The target is a HeH/LEM domain-containing protein from Burkholderiales, possibly a single domain of it: MSLLIPVAKGDEYLEVHPTTLAAHRELGWRECEAREQPADDADPEGAKKATVAELREQLAAKGIEIPEGAKKADLVALLEANA

The starting design is a helical minibinder of 72 residues: SPEEDERLVYMFAMYSQLTIRLFRRSPRRAVRLARRSRRMINRIARRIGSPKARQAAQDFSLFAEDVERLAN

This is the structural model for those sequences.
Amino acid sequence: MSLLIPVAKGDEYLEVHPTTLAAHRELGWRECEAREQPADDADPEGAKKATVAELREQLAAKGIEIPEGAKKADLVALLEANA
Amino acid sequence: SPEEDERLVYMFAMYSQLTIRLFRRSPRRAVRLARRSRRMINRIARRIGSPKARQAAQDFSLFAEDVERLAN
Repeated sequence: MSLLIPVAKGDEYLEVHPTTLAAHRELGWRECEAREQPADDADPEGAKKATVAELREQLAAKGIEIPEGAKKADLVALLEANA
Repeated sequence: SPEEDERLVYMFAMYSQLTIRLFRRSPRRAVRLARRSRRMINRIARRIGSPKARQAAQDFSLFAEDVERLAN
């Protein structure tokens, strides 16, 4: 992935694509200095940045059945599998 | 409505970040996610019809095009 822009919202930090910056600003993100991110690779997926409720809504919009007791990682896998 | 606009912007941000993280492992899968997300976002944006929804759909399309280009 090419150049990403560091943004912050309170204690949260992301690096976002330039074309998505306006949308992130709408959500309260502001550009900041690049930060060292320890063990970002230890975070299995970007799914941690989306809530379960948001993921469920996305799957429902696609008409995808969500198993009872599904965890966040399961929801991300379902979105990837049904791409 | 402002609520629909906010929800679409949330979806936009979420799928763009998921695509970025997936690209590191599999550019091909990231392209597929970007294309599905683009279709879904475009459909929702047309239903909402607001200037903000159109802007979000346009911005996501530019994002998806960049993902496709970088995966080549």

The site combines a target helix carrying T19, T20, A23, H24, E26 and L27, a strand running from L14 to V16, the loop residue H17, and the N-terminus around M1. The binder meets it with helices 1 and 3, and at the start also reaches target residues farther along the chain, such as D40, Q58 and A83. None of these binders has been made or tested, so every structure and binding effect is a prediction. Each variant is compared with the parent sequence, meaning the best design up to that point.

The first replacement is F23L in binder helix 1, where the phenylalanine rests against target M1. F23L is predicted to be neutral for binding. The pose shifts, but leucine still meets target M1, suggesting that this contact does not need an aromatic ring. The parent sequence keeps F23.

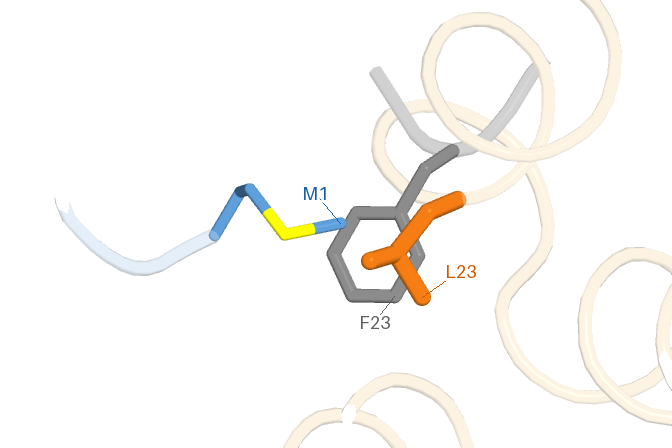
F23L beside target M1, with the old side chain gray, the new one orange and target residues blue. Each close-up shows one of several predicted models, with close polar atoms joined by dashes; the discussion ignores those that don't recur across predictions.

R36A removes a helix 2 arginine that touches target A83, while D66P replaces a helix 3 aspartate that hydrogen-bonds to target H17. The pair is flagged for a large predicted affinity loss and is dropped. No reliable pose emerges. Proline lacks the backbone NH that a helix needs, so damage to helix 3 is plausible, though R36A may contribute.

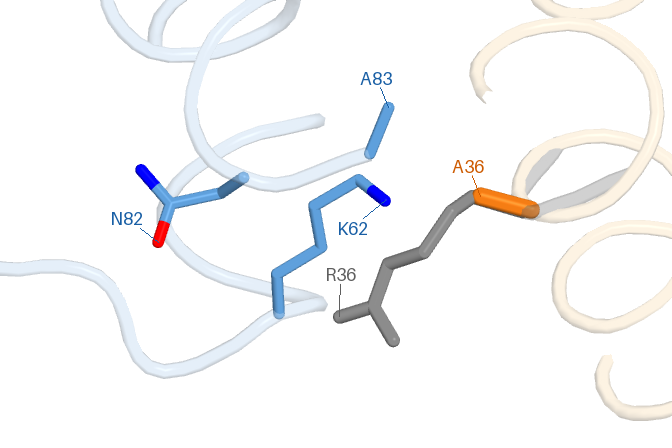
R36A near target K62, N82 and A83, with the variant laid onto the parent's pose.

M14T and K52N change a methionine lying against target Q58 and a lysine that forms a salt bridge with target E26. Carrying both, the binder is expected to bind about as well as the parent sequence, which stays. T14 has no lasting contact, and N52 hydrogen-bonds to target E26. The methionine contact seems dispensable, and a neutral hydrogen bond may be able to stand in for the charge pair.

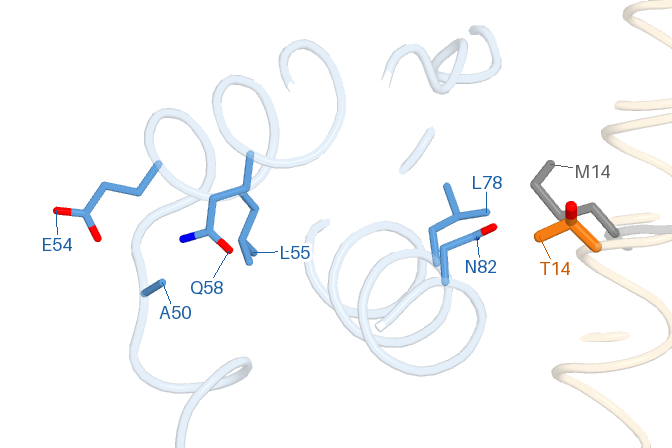
M14T with target residues including E54, L55 and Q58.

Y10A and L70A trim two large side chains, a helix 1 tyrosine on target L27 and a helix 3 leucine on target M1. Set against the parent sequence, this variant shows superior predicted binding, and both replacements are carried forward. A10 only grazes target L27, while A70 retains target M1. In the shifted pose, binder D66 gains contact with target M1 and hydrogen bonds to the backbone and side chain of target S2. Removing bulk may let helix 3 settle against the target's N-terminus, although neither replacement can be credited alone.

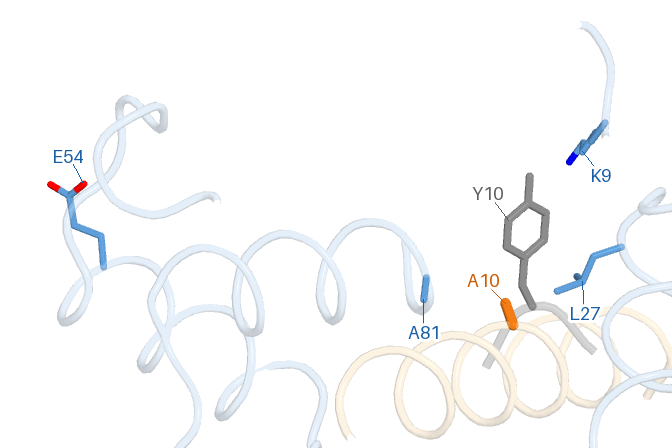
Y10A with target K9, L27, E54 and A81.

R25K exchanges one positive residue for another in helix 1, where the arginine now just brushes target D43. The replacement is computed to be neutral for binding and is not kept. Lysine hydrogen-bonds to the backbone of target A42 in a shifted pose. Such a peripheral bond probably gains little over bonding to water.

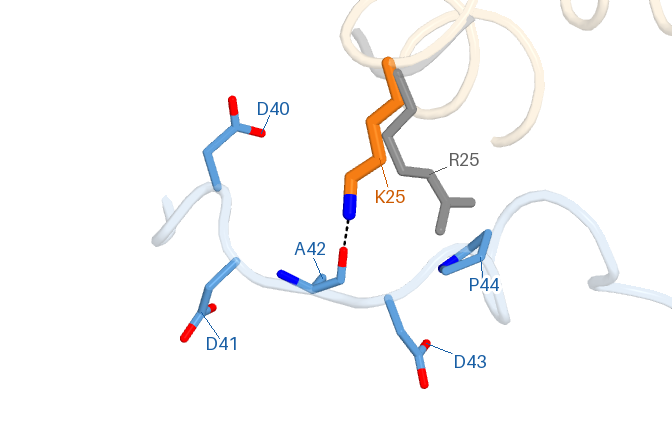
R25K beside target D40 through P44, with the old binder laid onto the new pose.

I20M alters an isoleucine nestled against target M1 and L4, and R21N an arginine that skims target P44. The prediction flags an affinity loss, so the parent sequence stands. M20 keeps target L4 but leaves M1 for V16 and H17, and N21 has no steady partner. Binder Q17 also loses its hydrogen bond to the target E15 backbone, and binder D66 loses target M1. The branched isoleucine may hold a pose that serves these other contacts.

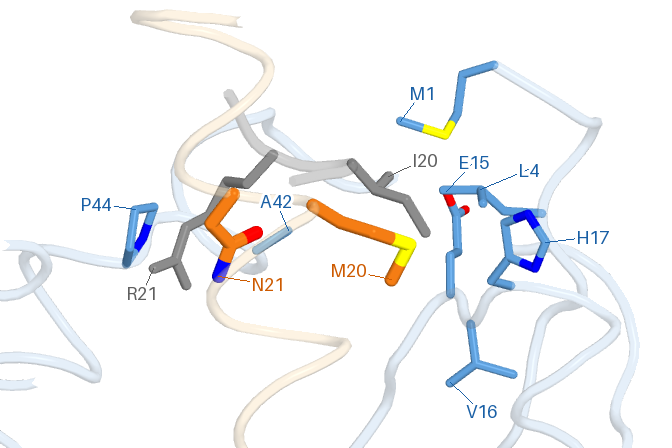
I20M and R21N with target residues including M1, L4, V16, H17 and P44.

L33M changes a helix 2 leucine with no regular target contact, and D66F replaces the aspartate that engages target M1, S2 and H17. With these replacements, the design is predicted to be a weaker binder than the parent sequence. M33 reaches target P67, and F66 lies against target H17 and T19. Binder V67 picks up target M1 as I20 and A70 lose it. Phenylalanine cannot make the aspartate's hydrogen bonds, which likely outweighs the added nonpolar contact.

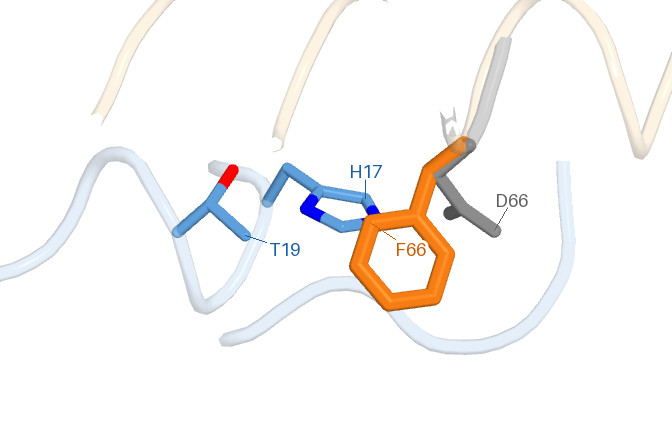
D66F beside target H17 and T19, with the old binder laid onto the new pose.

V9K puts a charge where valine touches target A23 and L27, and K52H replaces the lysine paired with target E26. Compared with the parent sequence, the variant's modelled binding is inferior. K9 keeps the valine's partners and takes over the salt bridge to target E26, while H52 disengages. The shifted pose adds outlying contacts with target D41 and E65. Relocating the bridge is apparently not enough, perhaps because lysine suits the nonpolar patch less well than valine.

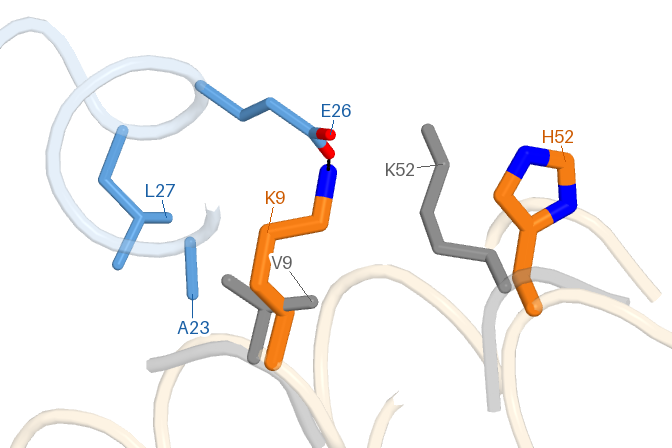
V9K and K52H with target A23, E26 and L27.

L62H and A70V both fall in helix 3, where the leucine contacts target T19 and the alanine target M1. Together they are predicted to be unfavorable for binding. H62 hardly reaches target T19. V70 holds on to target M1, but binder I20 and D66 lose it, and D66 also loses its bond to the target S2 backbone. Either the more polar residue at 62 or renewed bulk at 70 could be displacing the helix.

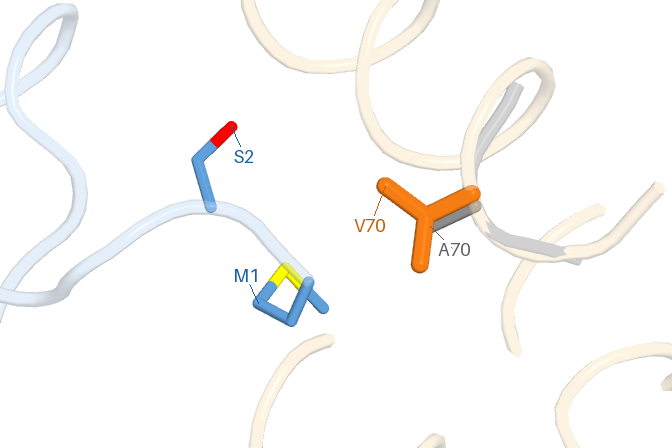
A70V beside target M1 and S2, with the old binder laid onto the new pose.

Q17I replaces a glutamine that touches target L14 and hydrogen-bonds to the target E15 backbone, while D66H replaces the aspartate bonded to target S2 and H17. This pair draws a flag for a predicted loss of affinity. I17 contacts target L14, V16 and H24, and H66 merely leans on target H17. Binder I20 and A70 both let go of target M1. The hydrogen bonds at both edited positions are gone, and extra hydrophobic contact seems a poor substitute.

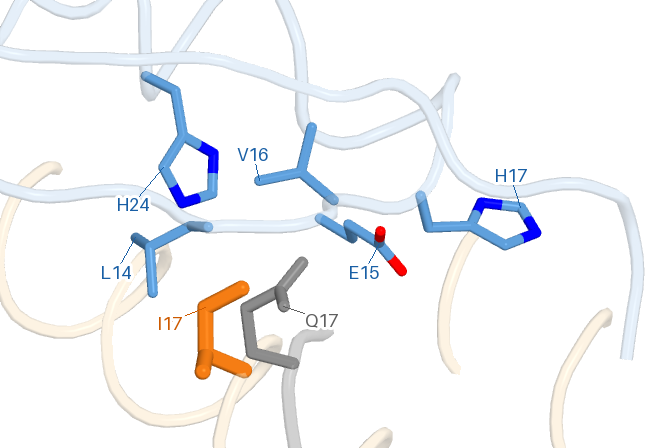
Q17I with target L14 through H17 and H24.

S37V changes a helix 2 serine with no stable target contact, and K52Y puts an aromatic ring in place of the lysine at target E26. Carrying them, the binder is expected to be far weaker than the parent sequence. It cannot be placed on the target with confidence, so contacts offer no explanation. Tyrosine may fit poorly, or valine may disturb the binder's own fold.

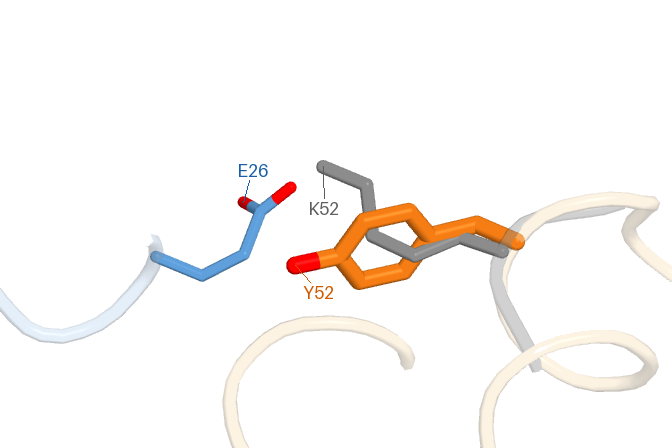
K52Y near target E26, with the variant laid onto the parent's pose.

Q17W enlarges the residue bonded to the target strand at E15, and F63N removes a ring that covers target H17 and T20. Against the parent sequence, this variant's computed binding is far inferior. Again there is no trustworthy pose. Tryptophan could crowd the strand while asparagine gives up nonpolar surface, but the two effects cannot be separated.

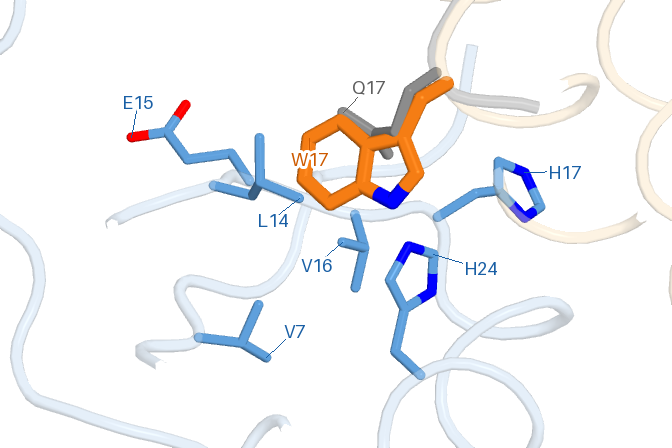
Q17W near target L14 through H17 and H24, with the variant laid onto the parent's pose.

A13Q lengthens a helix 1 alanine that sits against target H24, and R43M changes a helix 2 arginine without a steady partner. The combination is modelled as unfavorable for binding. Q13 hydrogen-bonds to target H24 and reaches L27, while M43 stays uninvolved. The pose moves, however, and binder D66 loses target M1. Accommodating the long polar side chain may cost more than its new bond returns.

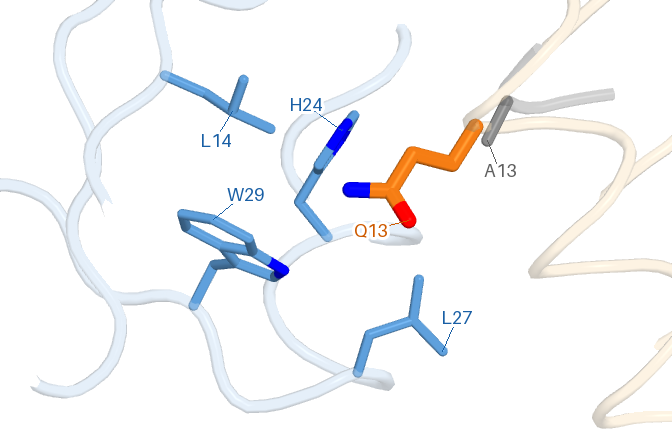
A13Q with target L14, H24, L27 and W29.

E6M replaces a helix 1 glutamate that has no consistent target contact, and A13V changes the same alanine at target H24. The flag here is for a predicted affinity gain, and the variant becomes the parent sequence. As the pose adjusts, M6 meets target E26, and V13 spans target A23, H24 and L27. Valine plausibly fills space that alanine leaves open, and removing the glutamate may ease repulsion from target E26. Either or both could supply the gain.

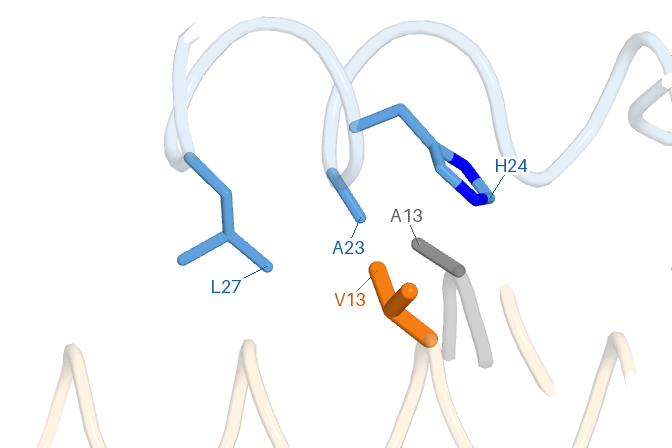
A13V with target A23, H24 and L27.

L18R changes a helix 1 leucine with no persistent target contact, and D59N neutralizes a helix 3 aspartate that grazes target T19. With both, the design is predicted to bind more weakly than the parent sequence. The pose shifts, yet neither position changes its contacts, which leave the loss unexplained.

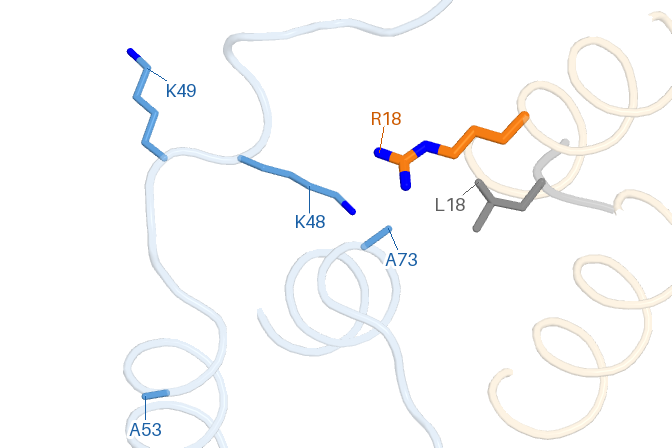
L18R with target K48, K49, A53 and A73.

Q17S and I20S shorten two helix 1 residues, the glutamine at target L14 and E15 and the isoleucine at target M1 and L4. Set beside the parent sequence, the variant is far inferior in predicted binding. S17 scarcely reaches target L14 and makes no bond to the E15 backbone, and S20 only brushes target M1. Serine is probably too short to preserve this part of the interface.

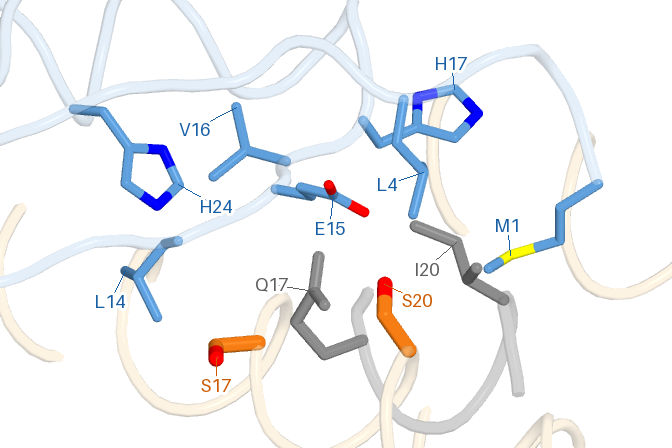
Q17S and I20S with target residues including M1, L4, L14 and E15.

F12M replaces a helix 1 phenylalanine lying across target T20 and A23. It is predicted to be strongly favorable for binding and joins the parent sequence. M12 contacts only target T20, in a shifted pose. Because it is the sole replacement, the gain belongs to it, though the contacts alone do not show why. A slimmer, flexible side chain may let the helices fit together better than a rigid ring allows.

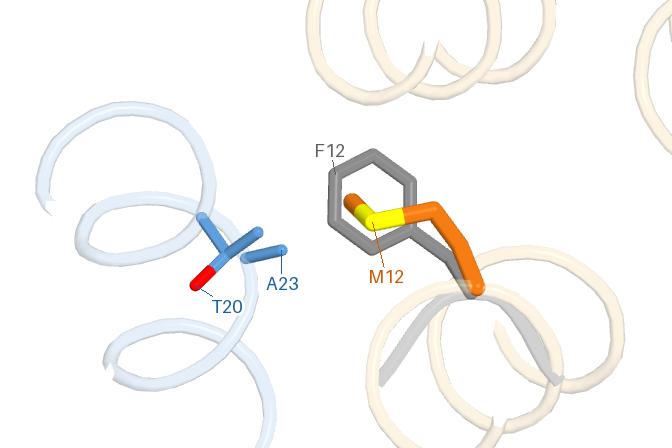
F12M beside target T20 and A23, with the old binder laid onto the new pose.

R24M changes an arginine in slight contact with target L4, and K52H again replaces the lysine bridged to target E26. The variant is flagged for lower predicted affinity. M24 has no steady partner, and H52 keeps a hydrogen bond to target E26 without the salt bridge. Binder V9, M12 and F63 gain contacts along the target helix, but I20 loses target M1. Since the earlier variant with N52 tolerates losing the bridge, the altered pose or R24M may matter as much as the missing charge pair.

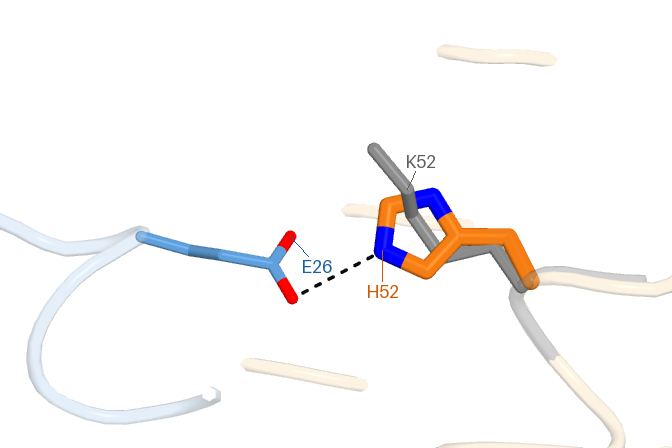
K52H beside target E26, with the old binder laid onto the new pose.

M6Y replaces the methionine on target E26, and V13G removes the side chain that spans target A23, H24 and L27. Carrying these, the design is expected to be a much weaker binder than the parent sequence. Y6 moves to target L27, and G13 barely meets target H24. Binder I20 loses target M1, although V67 gains it and M14 reaches target I64. Glycine likely leaves a gap and loosens helix 1, with the tyrosine's share unknown.

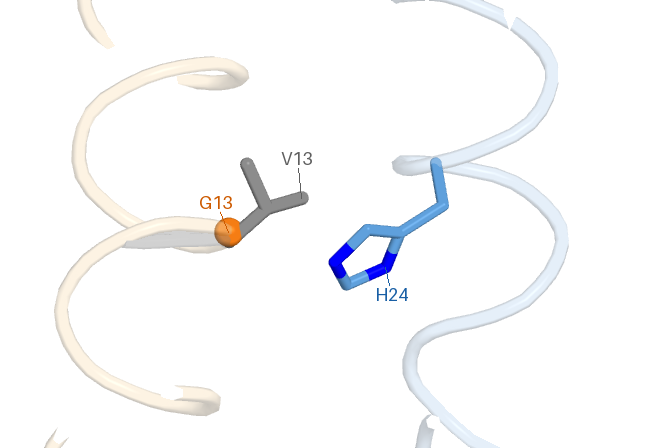
V13G beside target H24, with the old binder laid onto the new pose.

The best design overall carries E6M, Y10A, F12M, A13V and L70A, has a confidently modelled interface, and is predicted to bind far better than the start: SPEEDMRLVAMMVMYSQLTIRLFRRSPRRAVRLARRSRRMINRIARRIGSPKARQAAQDFSLFAEDVERAAN

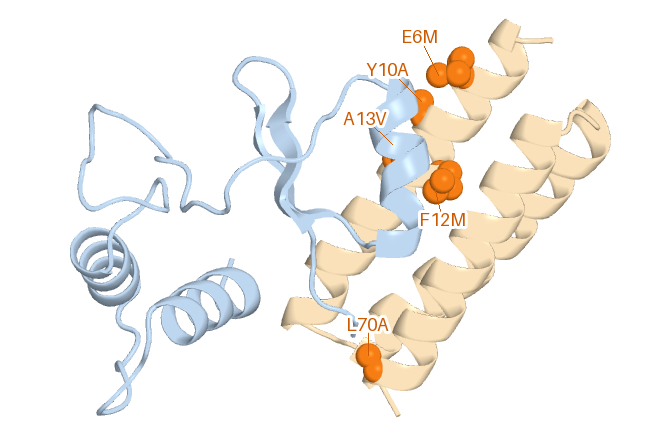
The final complex, with the target pale blue, the binder pale orange and side chains that differ from the start as orange spheres.

Against the target helix, the predictions favor small to medium nonpolar side chains on binder helix 1: V9, A10 and V13 around target A23, H24 and L27, with M6 at target E26. The clearest single preference is for methionine over phenylalanine at binder position 12, opposite target T20. Binder I20 and a small A70 cover the target's N-terminus, while the hydrophobic L62 and F63 meet target T19 and H17.

The favored polar contacts are binder Q17 to the target E15 backbone and binder D66 to target S2 and H17. Binder K52 pairs with target E26, though asparagine appears tolerable there. Most of the evidence comes from paired replacements, but it argues against trading the hydrogen bonds at binder positions 17 and 66 for bulk, putting polar residues at 9, 13, 20, 62 or 63, and placing proline or glycine in the contacting helices. Many variants with weaker predicted binding also pull binder I20 or D66 away from target M1, so a new contact is best judged by what it does to the rest of the interface.